The target was a STAS domain-containing protein from Betaproteobacteria, possibly just one domain of it, and the binder was a 119-residue nanobody.

Target sequence: MTTTGAEVVRLEGALTMRSVGAWVNRPLPAGDVVVDFSAVGEADSAALALLLEWMRRTRKSGSAVTVRALPAGLLSLAALYDLSDLLSLSR

Starting nanobody: QVQLVESGGGLVQAGGSLRLSCAASGSISGVFYMGWYRQAPGKQRELVAAIDSGGNPFYADSVKGRFTISRDNAKNTVYLQMNSLKPGDTAVYYCNLLRVGRGKMYDYWGQGTQVTVSS

Predicted structure:
Amino acid sequence: MTTTGAEVVRLEGALTMRSVGAWVNRPLPAGDVVVDFSAVGEADSAALALLLEWMRRTRKSGSAVTVRALPAGLLSLAALYDLSDLLSLSR
Amino acid sequence: QVQLVESGGGLVQAGGSLRLSCAASGSISGVFYMGWYRQAPGKQRELVAAIDSGGNPFYADSVKGRFTISRDNAKNTVYLQMNSLKPGDTAVYYCNLLRVGRGKMYDYWGQGTQVTVSS
Repeated sequence: MTTTGAEVVRLEGALTMRSVGAWVNRPLPAGDVVVDFSAVGEADSAALALLLEWMRRTRKSGSAVTVRALPAGLLSLAALYDLSDLLSLSR
Repeated sequence: QVQLVESGGGLVQAGGSLRLSCAASGSISGVFYMGWYRQAPGKQRELVAAIDSGGNPFYADSVKGRFTISRDNAKNTVYLQMNSLKPGDTAVYYCNLLRVGRGKMYDYWGQGTQVTVSS
């Protein structure tokens, strides 16, 4: 038995202050969620805000958000804002 | 504890403007963002705008170009300037503050302020 119930939300395109508005109010799958950045191009701190909003909603129901394929620029921004532990980004 | 006090709601004609304020007090270290959500009757609460501690705003697509969020760090207050208001903007607007620290998030909400836009 493996824990395979996590849904993958694949982000794509730019995740910047100009574009994150299309994602932010999107309904999320129930349960644990994996947010996949493999198709994301340009990103700024708005992508971190999106992650925190989604994490807030998911944790409210007792579930977790994990992150896959986070671009190096966002990893650096997360460290700058002291968010690495909250987002479980350490490796 | 954090307390949030909203003000500035009211009745306005379509095309008009309102400015909402939300003042935060209490244990406000570690704030990641403050912002505004809204909920119309029969609808789910949706994010309108938020601004992080560095002053970087973001907006839902439905309000881009019409609403502006700003923050006064000295007063721990955020403002939402709402221009070109439409009847579809009618909702209760809630202030939200999100704190982060030690791998945890802390979520605070105001009581809400009514915005009504008449045609």

The site was mostly helical, with a few loops alongside. There the target offered nonpolar side chains such as Met17, Ala49, Leu52 and Leu83, together with Tyr81 and the charged Glu53 and Arg56. Numbering runs sequentially along each chain, with no antibody scheme. Every structure, and every gain, loss or tie described here, was estimated by computer rather than measured. Each mutant was made from the best design so far, the incumbent, and compared with it.

## Mutant 1: D52L

With D52L, in CDR2, predicted affinity rose sharply. The nanobody's aspartate had only grazed the target's Ser45 and Tyr81. Leucine packed against Ser45, and the nanobody's Asn56 settled against the target's Met17. A carboxylate is costly to shield from water without a good partner, so a nonpolar side chain probably suited this spot better. This mutant became the incumbent.

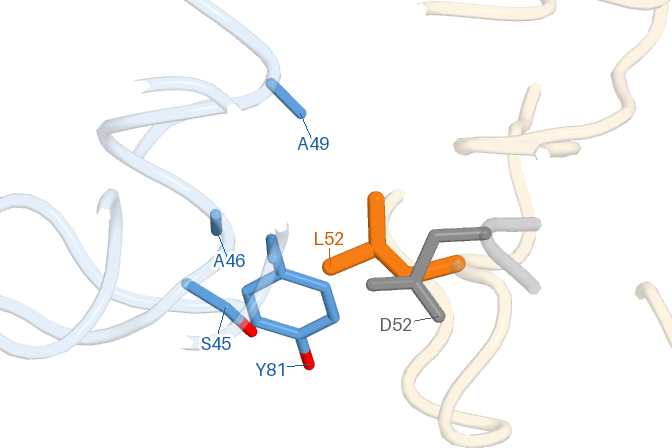
D52L beside the target's Ser45, Ala46, Ala49 and Tyr81, with the old side chain in gray, the new one in orange and target residues in blue. Each close-up shows one of several predicted models, with close polar atoms joined by dashes; the text follows the consensus of the predictions, so the two can differ.

## Mutant 2: S53V

Next door, S53V was predicted to be harmless. Serine had brushed the target's Tyr81, and valine rested against it more fully. The added contact brought no clear benefit, and the incumbent stayed.

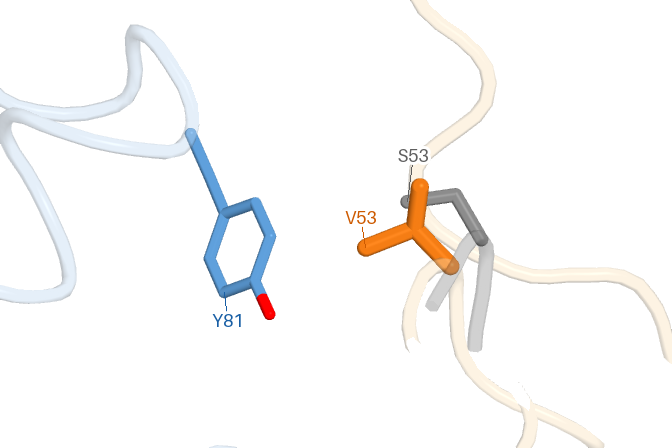
S53V with the target's Tyr81.

## Mutant 3: N56G

N56G, also in CDR2, left predicted affinity about level. Asparagine had packed against the target's Met17, which glycine hardly reached. That packing was apparently dispensable, but removing it earned nothing, so the mutation was set aside.

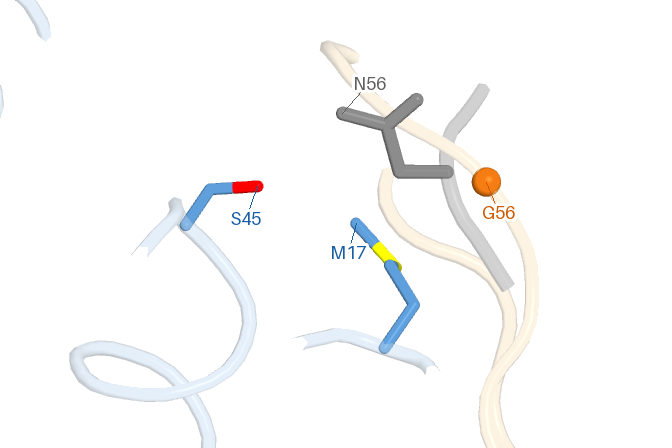
N56G near the target's Met17 and Ser45.

## Mutant 4: Y33F

In CDR1, Y33F made no real difference to predicted affinity. Tyrosine had lain against the target's Ala49 and hydrogen-bonded to Glu53 and Arg56. Phenylalanine, lacking the hydroxyl, simply packed on Arg56. The hydrogen bonds may have been worth little more than those the same groups could make with water. The incumbent was unchanged.

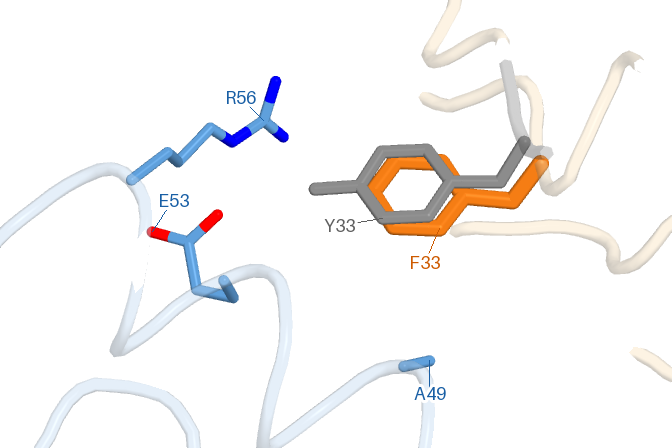
Y33F with the target's Ala49, Glu53 and Arg56.

## Mutant 5: D107W

Predicted affinity rose with D107W, in CDR3. Aspartate had packed against the target's Arg56 and formed a salt bridge with it, whereas tryptophan spread across the target's Leu52, Glu53 and Arg56. The nanobody's Trp109 also came to rest on Arg56.

There were costs: the nanobody's Tyr33 and Tyr37 lost their hydrogen bonds to that arginine, and its Phe32 left the target's Leu83. A broad aromatic ring can cover both a leucine and the long stems of charged side chains, which plausibly outweighed those losses. This mutant took over as incumbent.

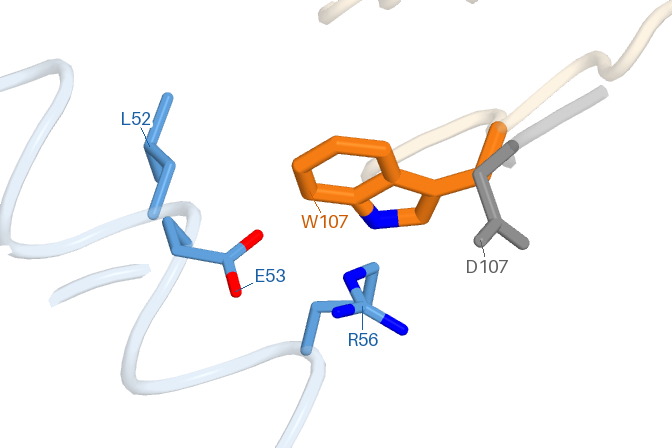
D107W with the target's Leu52, Glu53 and Arg56.

## Mutant 6: G103W

G103W, elsewhere in CDR3, was predicted to be very harmful. Glycine had sat at the fringe of the target's Asp82, Asp85 and Leu86. With tryptophan, no reliable binding arrangement emerged, so there were no new contacts to read. The loop may have needed glycine's flexibility or small size, and the glycine was kept.

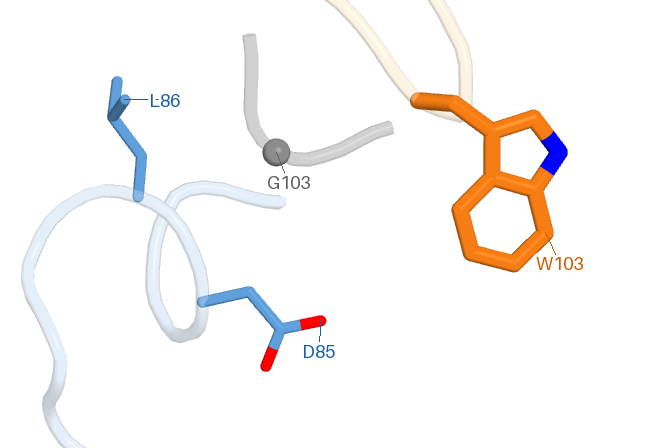
G103W laid onto the incumbent's pose, near the target's Asp85 and Leu86.

## Mutant 7: Y33M, S53V and N56G

Together, Y33M, S53V and N56G raised predicted affinity. Methionine only skimmed the target's Ala49, where tyrosine had packed. Valine made a backbone hydrogen bond to the target's Tyr81, which serine had merely brushed, and glycine again gave up the packing on Met17. Meanwhile, the nanobody's Leu52 gained contact with the target's Ala46 and Ala49.

Trimming nearby side chains perhaps let that leucine sit closer. S53V and N56G had each been neutral in an earlier background, and Y33M was never tested alone, so no single mutation could take the credit. All three passed into the new incumbent.

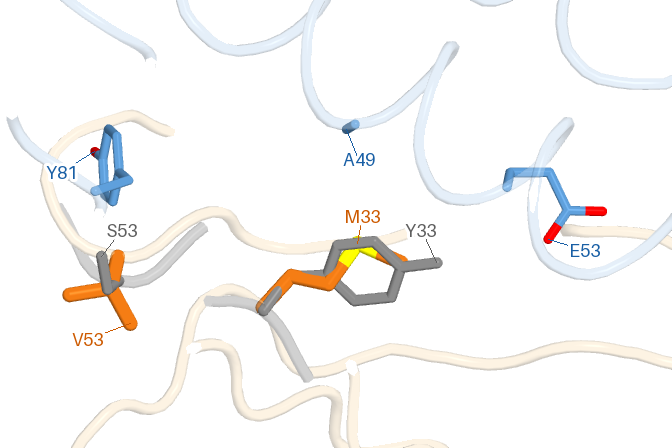
Y33M and S53V with the target's Ala49, Glu53 and Tyr81.

## Mutant 8: G30R

The CDR1 mutation G30R was predicted to be neutral. Glycine had made no lasting contact, and arginine only just reached the target's Asp82. Opposite charges were close, but no salt bridge appeared, and the incumbent held.

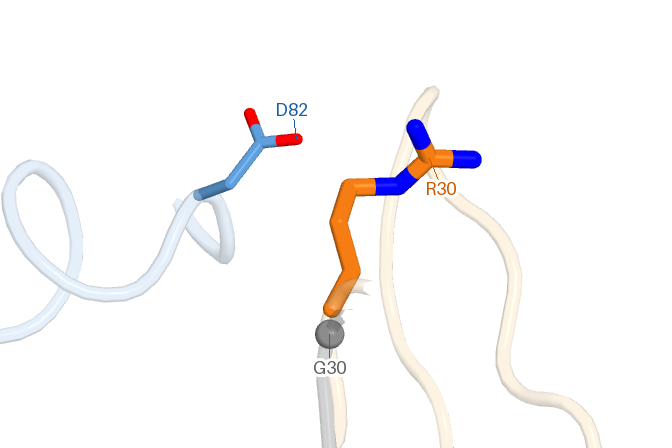
G30R near the target's Asp82.

## Mutant 9: W107I

With W107I, predicted affinity fell steeply. Tryptophan had covered the target's Leu52, Glu53 and Arg56, while the isoleucine mutant could not be placed on the target with confidence. Being nonpolar was evidently not enough here. Isoleucine offers neither tryptophan's flat face nor aspartate's charge, so it may have had no good way to engage the arginine. Tryptophan stayed.

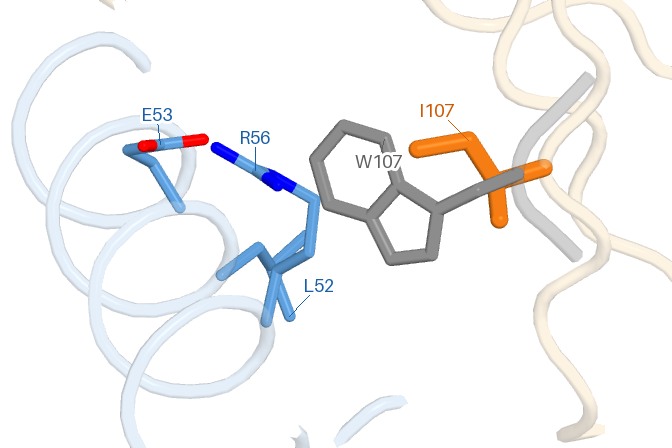
W107I laid onto the incumbent's pose, with the target's Leu52, Glu53 and Arg56.

## Mutant 10: V53L

V53L was predicted to be harmless. Valine's backbone hydrogen bond to the target's Tyr81 disappeared, and leucine found no steady contact in its place. This suggested that the bond contributed little by itself. With nothing gained, valine remained.

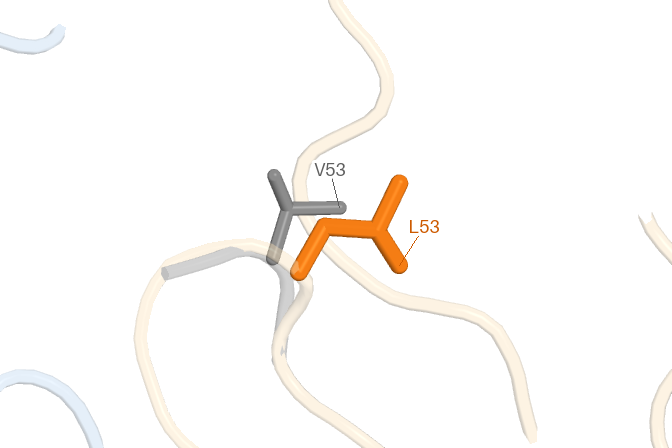
V53L, with no target residue close enough to be drawn.

## Mutant 11: Y59W

Predicted affinity barely moved with Y59W, in CDR2. Both rings made only glancing contact with the target's Gly21, and the nanobody's Leu52 lost its packing on Ala49. Extra aromatic surface seemed of little use with so little to lie against, and the mutation was dropped.

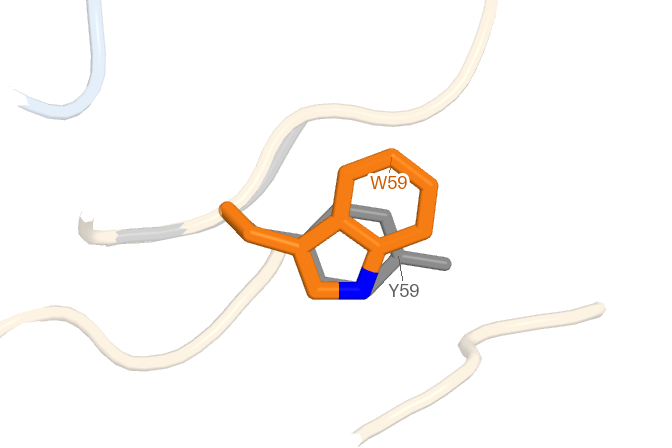
Y59W, with no target residue near enough to appear.

## Mutant 12: L52W

Back in the middle of CDR2, L52W was predicted to be severely harmful. Leucine had packed against the target's Met17, Ser45, Ala46 and Ala49. Tryptophan kept the last three and added a hydrogen bond to Ser45, but lost Met17.

The effects spread through the nanobody. Its Phe32 traded the target's Leu48 for Leu83, its Val53 swapped the backbone hydrogen bond to Tyr81 for packing, and its Arg102 lost a backbone hydrogen bond to Asp82. The larger ring probably pushed its neighbors out of position. Leucine was retained.

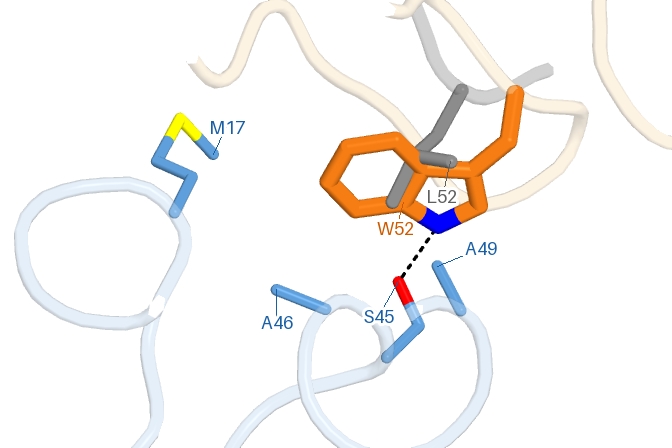
L52W with the target's Met17, Ser45, Ala46 and Ala49.

## Mutant 13: F32Y

F32Y added just a hydroxyl in CDR1, and predicted affinity dropped a long way. Phenylalanine had nestled among the target's Leu48, Ala49, Leu52 and Tyr81. The tyrosine mutant gave no trustworthy model of the complex. A likely reading was that this snug, largely nonpolar patch had neither room nor a partner for the hydroxyl. The incumbent stood.

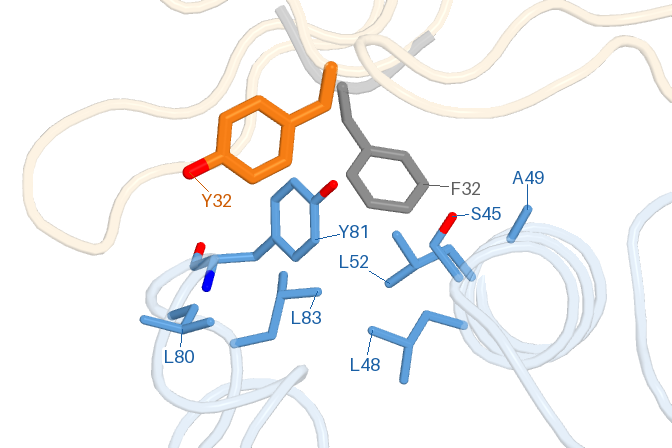
F32Y laid onto the incumbent's pose, among the target's Ser45, Leu48, Ala49, Leu52, Leu80, Tyr81 and Leu83.

## Mutant 14: G55K

G55K, in CDR2, was predicted to be neither helpful nor harmful. Glycine had grazed the target's Met17, and lysine extended that light touch to Ser45 and Tyr81 without packing firmly. The nanobody's Val53 lost its backbone hydrogen bond to Tyr81, again at no evident cost. The lysine was not carried forward.

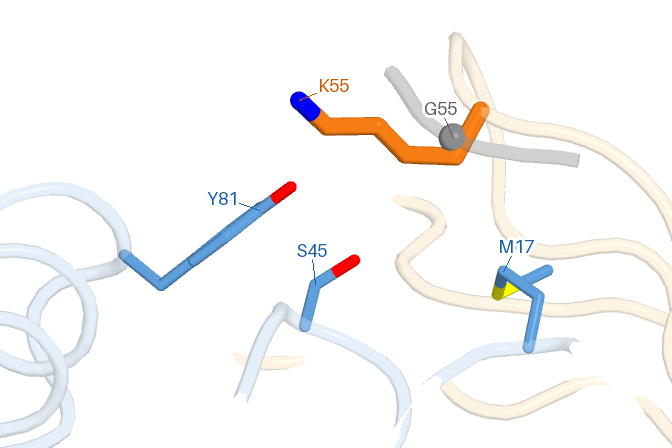
G55K near the target's Met17, Ser45 and Tyr81.

## Mutant 15: G101Y

With G101Y, in CDR3, predicted affinity held roughly steady. Glycine had lightly touched the target's Asp82, tyrosine made no persistent contact, and the nanobody's Arg102 lost its backbone hydrogen bond to Asp82. The ring presumably pointed away from the interface. The incumbent kept its place.

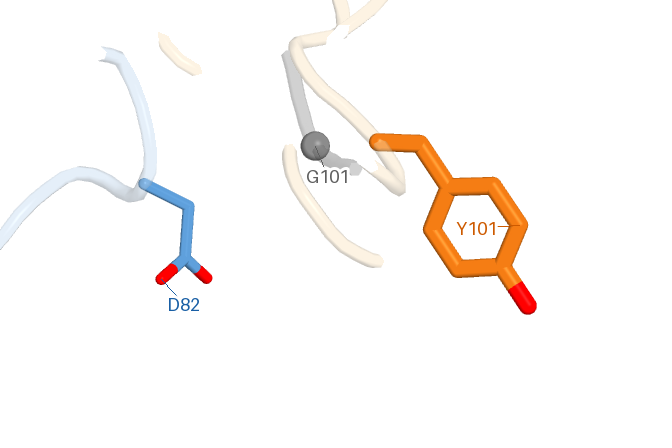
G101Y near the target's Asp82.

## Mutant 16: F32R

F32R lowered predicted affinity. Arginine gave up phenylalanine's packing on the target's Leu48, Ala49, Leu52 and Tyr81, instead hydrogen-bonding to the backbone of Tyr81 and leaning on Leu83.

Elsewhere, the nanobody's Leu52 exchanged the target's Met17 and Ala46 for Tyr81, and its Glu46 left Asn25. Its Met33 and Leu47 gained packing on the target's Ala49 and Glu53, respectively. Arginine's flexibility may have let its polar end find a partner, as rigid tyrosine could not, but the nonpolar patch was left less well filled. Phenylalanine stayed.

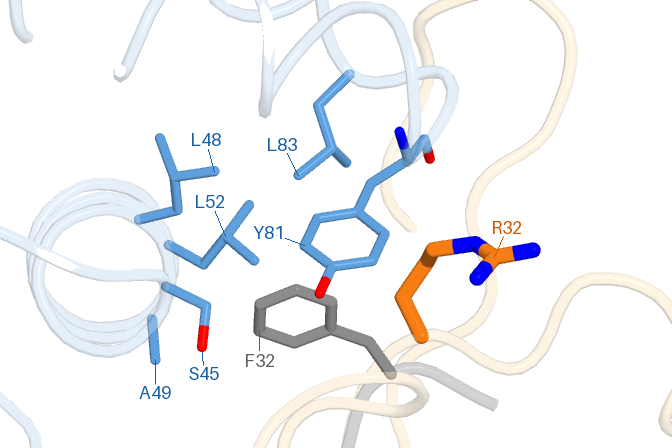
F32R among the target's Ser45, Leu48, Ala49, Leu52, Tyr81 and Leu83.

## What the predictions favor

The best design overall was mutant 7, carrying Y33M, D52L, S53V, N56G and D107W. Its predicted affinity was far above that of the starting nanobody, and its interface was modelled with confidence.

Final nanobody: QVQLVESGGGLVQAGGSLRLSCAASGSISGVFMMGWYRQAPGKQRELVAAILVGGGPFYADSVKGRFTISRDNAKNTVYLQMNSLKPGDTAVYYCNLLRVGRGKMYWYWGQGTQVTVSS

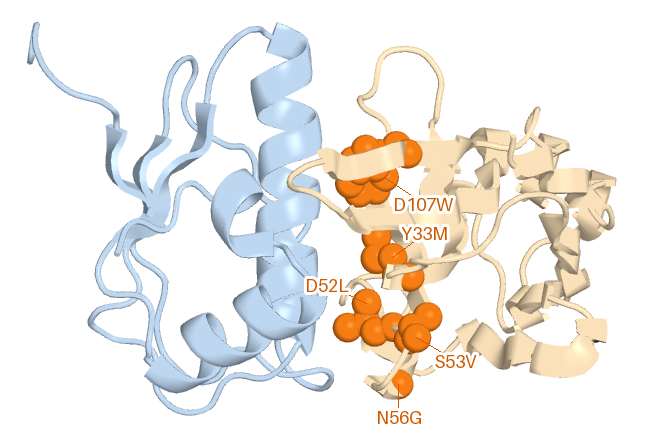
The whole final complex, with the target in pale blue, the nanobody in pale orange and the side chains that differ from the start as orange spheres.

The predictions favored well-fitted, largely nonpolar side chains at three nanobody positions. Position 32 suited phenylalanine, against the target's Leu48, Ala49, Leu52 and Tyr81. Position 52 suited a medium-sized leucine, over the target's Met17, Ser45, Ala46 and Ala49. Position 107 suited tryptophan's broad ring, across the target's Leu52, Glu53 and Arg56, even at the price of a salt bridge.

Around these, the nanobody's Tyr37, Leu47, Phe58, Asp61 and Met105 also engaged the target, though their importance went untested. Single mutations at its positions 30, 33, 53, 55, 56, 59 and 101 made little predicted difference, although changing 33, 53 and 56 together helped. The choices to avoid in the nanobody, on these predictions, were tyrosine or arginine at 32, aspartate or tryptophan at 52, isoleucine at 107, and tryptophan in place of Gly103.